# Editing a minibinder against Enolase-phosphatase E1

The target is Enolase-phosphatase E1 from Hypocreales.

Target sequence: MTLNLNDFDVLVFDIEGTVCPISFVKDVLFPYALEALPKVLDQEWDSPEFAKYRDAFPEEYRNSRSDFEAHVRDLVKRDVKIAYLKSLQGYLWLQGYKSGNIVAPLLPDVEPFFSEATQAGKKIIIYSSGSVPAQKLLFSHTNSAMSDMTPLIADYFDTTNAGPKTEVDSYAKIISEHPEHKDVNRWLFLSDNINEVKAAVGAGMRSLPVVRPGNAPLPPDEPLSKLAITEFKHSEVASLGV

Starting binder sequence: QLDYFEKSVLIGYPYALQMAKTEKARKKLKKAAKALFKYYRQYKKEGMTIREAAREAFKEKEKILKEQ

Backbone model:
Amino acid sequence: MTLNLNDFDVLVFDIEGTVCPISFVKDVLFPYALEALPKVLDQEWDSPEFAKYRDAFPEEYRNSRSDFEAHVRDLVKRDVKIAYLKSLQGYLWLQGYKSGNIVAPLLPDVEPFFSEATQAGKKIIIYSSGSVPAQKLLFSHTNSAMSDMTPLIADYFDTTNAGPKTEVDSYAKIISEHPEHKDVNRWLFLSDNINEVKAAVGAGMRSLPVVRPGNAPLPPDEPLSKLAITEFKHSEVASLGV
Amino acid sequence: QLDYFEKSVLIGYPYALQMAKTEKARKKLKKAAKALFKYYRQYKKEGMTIREAAREAFKEKEKILKEQ
Repeated sequence: MTLNLNDFDVLVFDIEGTVCPISFVKDVLFPYALEALPKVLDQEWDSPEFAKYRDAFPEEYRNSRSDFEAHVRDLVKRDVKIAYLKSLQGYLWLQGYKSGNIVAPLLPDVEPFFSEATQAGKKIIIYSSGSVPAQKLLFSHTNSAMSDMTPLIADYFDTTNAGPKTEVDSYAKIISEHPEHKDVNRWLFLSDNINEVKAAVGAGMRSLPVVRPGNAPLPPDEPLSKLAITEFKHSEVASLGV
Repeated sequence: QLDYFEKSVLIGYPYALQMAKTEKARKKLKKAAKALFKYYRQYKKEGMTIREAAREAFKEKEKILKEQ
């Protein structure tokens, strides 16, 4: 089941579980940040740039490198969701992407579809709970032959500039930022999360659930689950055996 | 063992295999993945940075995926 680009002018994509394996953050990004942390502390503890991240932590944990590192590891171990940890992790990932030590493992149909859509004059937008800077980093360092896919992407939204992804008003905000595209029926939102799909529909977009390998099953009693797609474009590799 | 570049790439490989619809496509994916890691490691031994080696190795992977 694939998309007909002639039906849409604007395509809005979720990242995790939609264009990128849901496991990338947990199995690569978080472990990488912890491995990079002591090296960054050794090299940059006293630097003005790193001070911005260090000094966001409570004063009791930032008086020495070892206390700081121990606290970061404790927060990660307990899965604490807190802004200054997320900011530090983003800084550590920046160095990993820029060096080539990590690369975004996009699913095989993503770059071909993004390229086809942009060549057909369609606008591609990203909407993720990851910050806009983190989204740009991810798309600038991909596993595709072009590596930097940011030229294919027209705009980026996160929970700061659009709002929570399960709220109808967030999608209305995104639409309002692109007033040249007034026909909301020609907007498509694609996400692996059924509640995000419902919110986009509530704002007047068309929206389809996406099921990728390794994702949790969609709710079986939800009517929208029947509309799910499994790929954006028939991948060249998938078609070889016909 | 695997460095983080190799881990990043490997994360996506099972998904590509599951999306392949024929045994021929799966064999081609396996061949392309083996070439990617082979050339990446070779280029690193020859003195390329991780970023340079990855870029050149992706080119070799794409050549295999485009073969008839």

All structures and binding outcomes here are computed predictions, and none has been checked by experiment.

## Variant 1: K44->R

The binder edit K44->R leaves predicted affinity about the same. Position 44 lies in helix 2, where neither lysine nor arginine keeps a lasting contact with the target, so exchanging one positive side chain for another plausibly matters little. Binder Y4 picks up a contact with target N101, to no evident benefit. The starting design remains the parent, meaning the best design so far and the one to which the next edit is made.

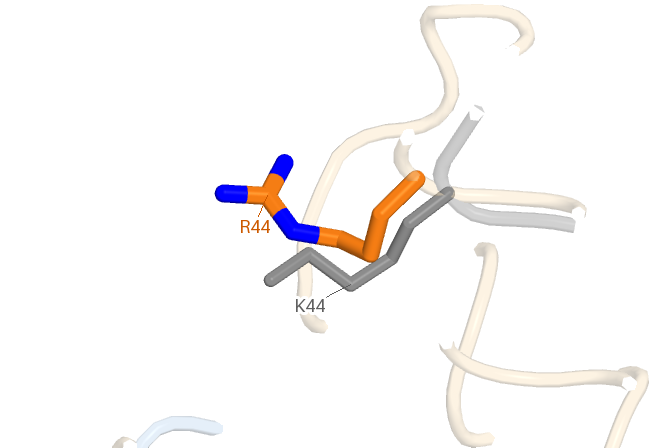
K44->R, with the old side chain in gray and the new one in orange; target residues are blue in close-ups, but none is near enough to appear here. Only one of the repeated predictions is pictured each time, with dashes for its possible hydrogen bonds; the text counts only contacts that most of the models share.

## Variant 2: Y4->F

With Y4->F in helix 1, the binder is predicted to bind more tightly. The tyrosine rests against target P31, Y32 and E35 and forms a hydrogen bond with E35. Phenylalanine gives up that bond but keeps all three neighbours. The ring therefore seems to be the useful part, and the hydroxyl's bond may not repay the cost of shedding water. This variant becomes the parent.

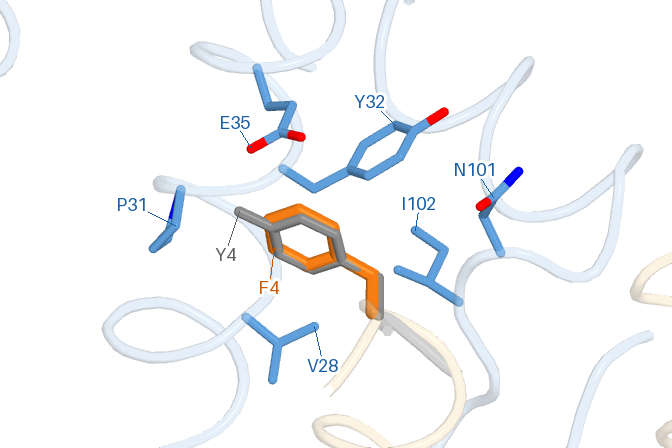
Y4->F, shown with target residues including P31, Y32 and E35.

## Variant 3: S8->I

S8->I is predicted to weaken binding greatly. In the parent, this helix 1 serine sits against target V103 and hydrogen-bonds to its backbone. The variant cannot be placed reliably on the target, so its contacts are unknown. Isoleucine has no hydroxyl to make the bond, and its branched side chain is probably too large for such a close approach.

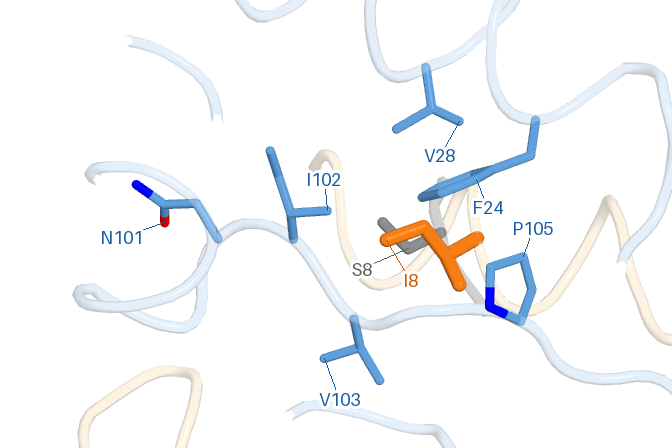
S8->I, with target residues including V28, I102 and V103.

## Variant 4: M19->K

Predicted affinity falls sharply with M19->K, near the end of helix 1. Methionine lies against target P108 and D109. Lysine leaves both and forms a salt bridge with target E231, while binder K21 loses its own bridge to that glutamate. The edit appears to trade one ion pair for another while sacrificing nonpolar contact with the proline.

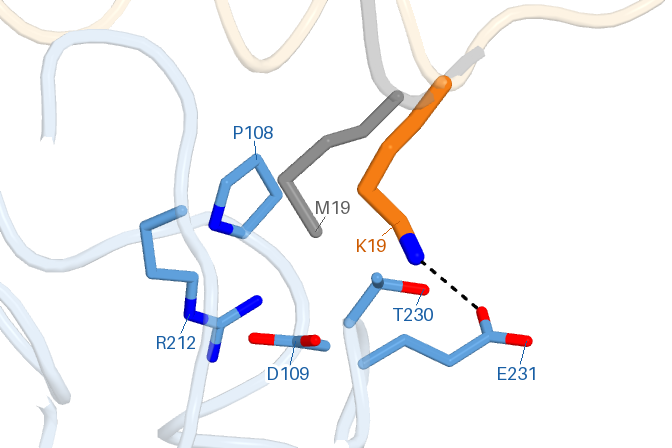
M19->K near target P108, D109 and E231.

## Variant 5: M19->H

The modelled interface deteriorates severely with M19->H. No dependable bound arrangement emerges, so there are no new contacts to compare with the old. One possibility is that a rigid, polar ring cannot reproduce the fit of flexible methionine against target P108 and D109. The parent keeps M19.

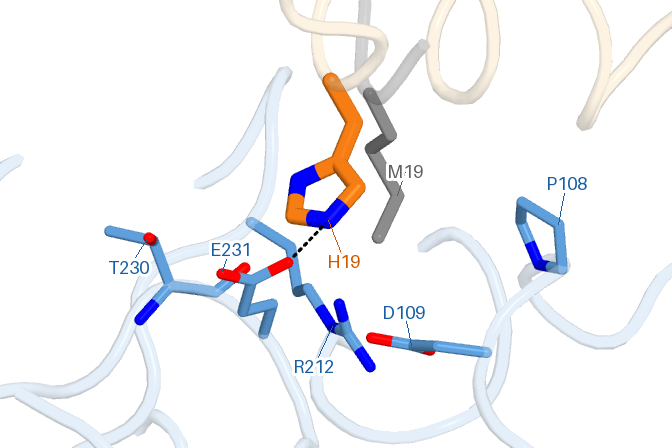
M19->H, with target P108, D109, R212, T230 and E231.

## Variant 6: E62->H

A binder carrying E62->H in helix 3 is predicted to bind much more tightly. Glutamate only grazes target A145, whereas histidine hydrogen-bonds to the backbone of target N143 and A145 and settles against S144 and A145. Histidine can donate a hydrogen bond, which a charged glutamate cannot, and it offers a flat packing surface, both of which may suit this loop.

Other contacts change too and may contribute. Binder R51 gains a backbone-to-backbone hydrogen bond with target S99, binder F58 reaches target V103, and binder I11 exchanges target P21 for S23. The variant, carrying both Y4->F and E62->H, becomes the parent.

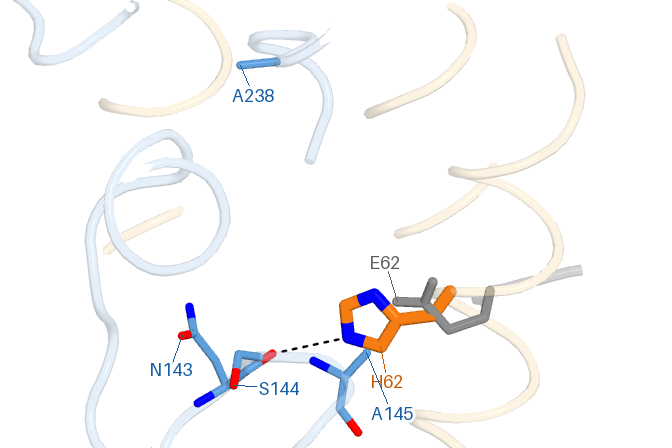
E62->H beside target N143, S144 and A145.

## Variant 7: S8->I

Applied to the new parent, S8->I makes predicted affinity fall steeply. Isoleucine contacts target V28 and I102 in place of V103, and the hydrogen bond to the V103 backbone is gone. The binder shifts on the target, and its I11 separates from target S23 and P105. The added hydrophobic bulk seems to displace helix 1, even with H62 present on helix 3.

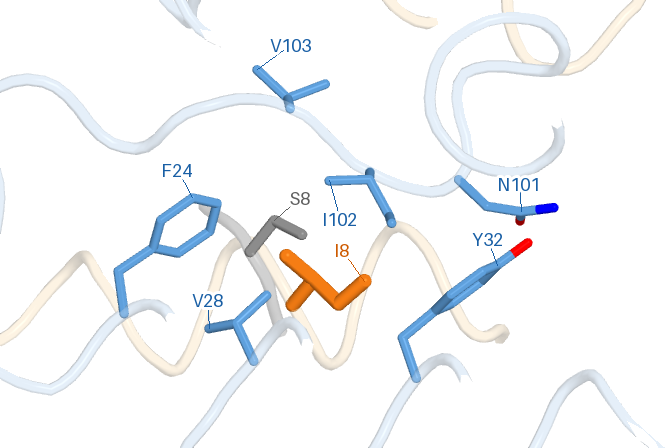
S8->I among target F24, V28, I102 and V103.

## Variant 8: F58->R

F58->R, in helix 3, is predicted to weaken binding substantially. Phenylalanine packs against target V103 and N143, while arginine only brushes target T142 through A145 and S147. The backbone bond between binder R51 and target S99 disappears, and binder I11 moves from target S23 to P21. Glancing contacts from a flexible, charged chain apparently cannot replace a seated aromatic ring.

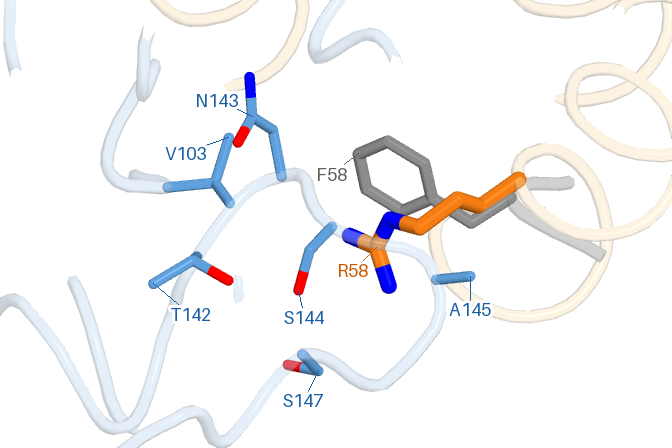
F58->R, with target V103, T142 through A145, and S147.

## Variant 9: F4->V

With F4->V, the binder is predicted to bind far more weakly. Valine keeps target Y32 and touches N101 but no longer reaches P31 or E35. Along the same helix, binder F5 adds packing with target N101, and binder I11 gains target P21 while losing S23 and D27. Together with the Y4->F result, this suggests that hydrophobicity alone is insufficient at position 4, and that the breadth of a ring is needed to cover this face of the target helix.

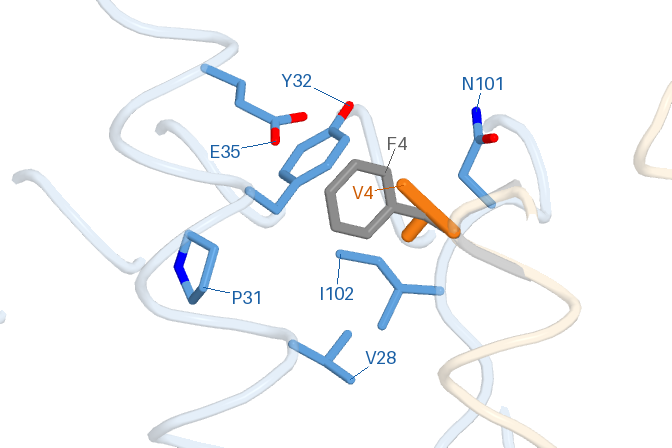
F4->V next to target P31, Y32, E35 and N101.

## Variant 10: A16->R

The modelled interface deteriorates markedly after A16->R in helix 1. Both alanine and arginine touch target P108, so the contacts do not explain the result. A long, charged side chain may be costly to accommodate beside a nonpolar proline where a methyl group already fits.

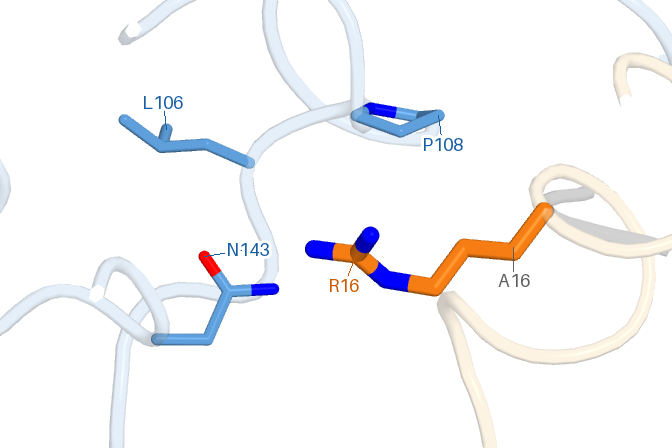
A16->R, shown with target L106, P108 and N143.

## Variant 11: L65->R

Predicted affinity falls with L65->R, late in helix 3. Leucine makes only light contact with target G241 and V242, and arginine finds no stable partner. The salt bridge from binder K21 to target E231 is also lost, an indirect change that could matter as much as the local one.

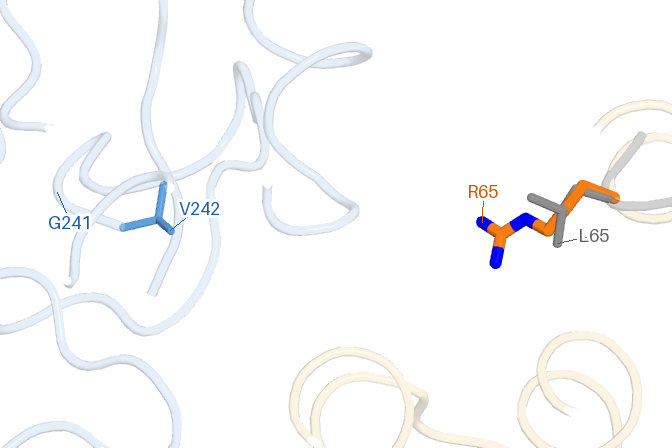
L65->R near target G241 and V242.

## Variant 12: M19->Y

M19->Y is predicted to weaken binding by a wide margin. Tyrosine retains methionine's contact with target P108, adds P213, and hydrogen-bonds to target R212 and the backbone of T230. However, binder K21 loses its salt bridge with target E231, and binder I11 swaps target S23 for P21.

The contacts explain this only in part. Lysine and tyrosine at position 19 both cost K21 its bridge, so methionine may be favored because it covers the proline without disturbing the neighbouring polar groups. Extra hydrogen bonds do not by themselves make a better predicted interface.

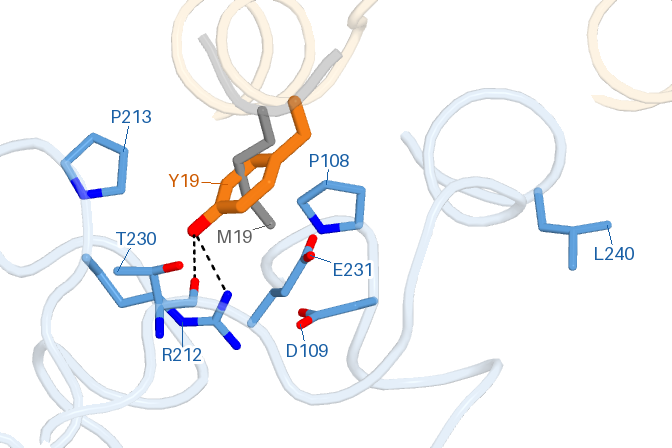
M19->Y among target P108, R212, P213, T230 and E231.

## Variant 13: F5->W

The F5->W variant is predicted to bind more weakly. At this helix 1 position, either residue packs against target V103 and makes a main-chain hydrogen bond with the backbone of N101. The losses appear on helix 3: binder R51 and H62 lose their bonds to the backbone of target S99 and N143, respectively, and binder F58 parts from target V103. The larger indole may be nudging that helix out of place.

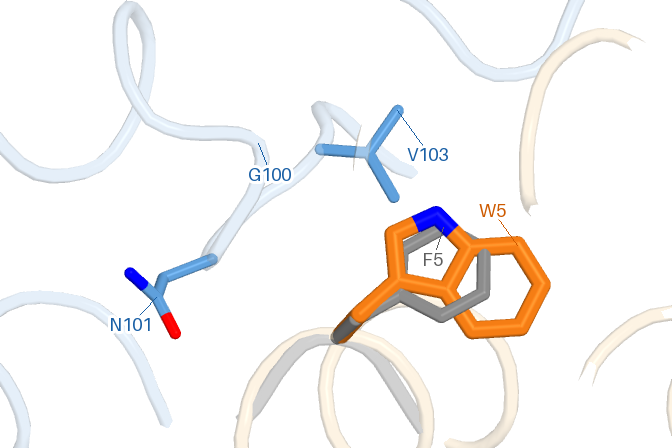
F5->W beside target G100, N101 and V103.

## Variant 14: K7->A

With K7->A in helix 1, the modelled interface deteriorates. Lysine and alanine both just skim target V28, and the contacts offer no explanation. Lysine might provide a longer-range attraction to acidic target residues such as D27, but that is conjecture.

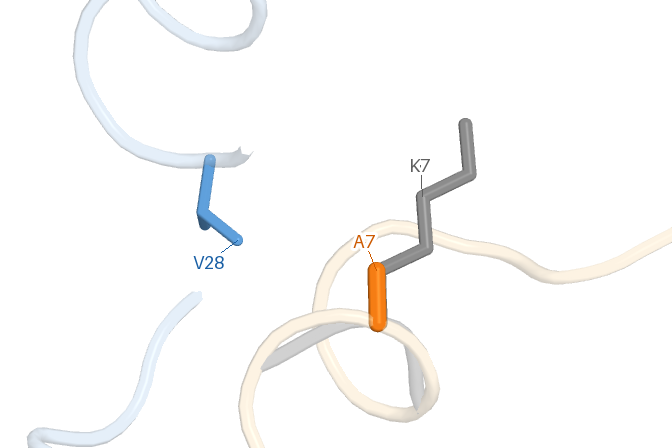
K7->A, shown with target V28.

## Variant 15: S8->L

Predicted affinity falls a long way with S8->L, and the binder's position on the target becomes uncertain. Like isoleucine, leucine adds bulk and cannot supply serine's hydrogen bond to the backbone of target V103. Their shared outcome suggests that the problem goes beyond isoleucine's particular branching, although neither edit separates the effect of size from that of the missing hydroxyl.

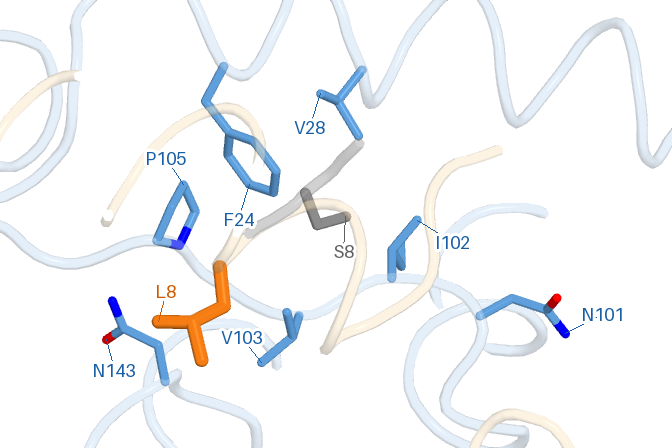
S8->L laid onto the parent's pose, with target residues including V28, I102 and V103.

## What the target wants from a binder

The best design carries Y4->F and E62->H. It is predicted to bind much more tightly than the starting binder, and its interface is modelled with confidence.

Final binder sequence: QLDFFEKSVLIGYPYALQMAKTEKARKKLKKAAKALFKYYRQYKKEGMTIREAAREAFKEKHKILKEQ

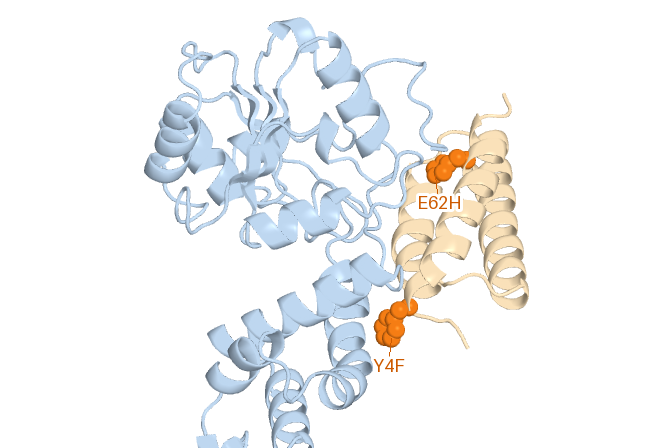
The whole final complex, with the target in pale blue, the binder in pale orange, and the side chains from Y4->F and E62->H as orange spheres.

Binder helix 1 carries much of the interface. Among the residues tried, the predictions favor phenylalanine at position 4 against target P31, Y32 and E35, phenylalanine over tryptophan at position 5, and a small hydrogen-bonding serine at position 8 against the backbone of target V103. Beside target P108, they favor small alanine at 16 and flexible, nonpolar methionine at 19. Binder I11, Y15 and Q18 extend this surface, and I50 contributes from helix 3, but alternatives at those positions are untested.

On helix 3, the predictions favor an aromatic ring at 58 against target V103 and N143, and histidine at 62 to engage the backbone of the target loop from N143 to A145. They also favor keeping binder K7 and L65, despite their marginal contacts, while position 44 accepts either lysine or arginine.

The models argue against bulky aliphatic residues at binder position 8, shrinking position 4 to valine, and arginine at 16, 58 or 65. They also disfavor edits that keep or add local contacts while breaking others, such as the salt bridge from binder K21 to target E231 or the hydrogen bonds between helix 3 and the target backbone.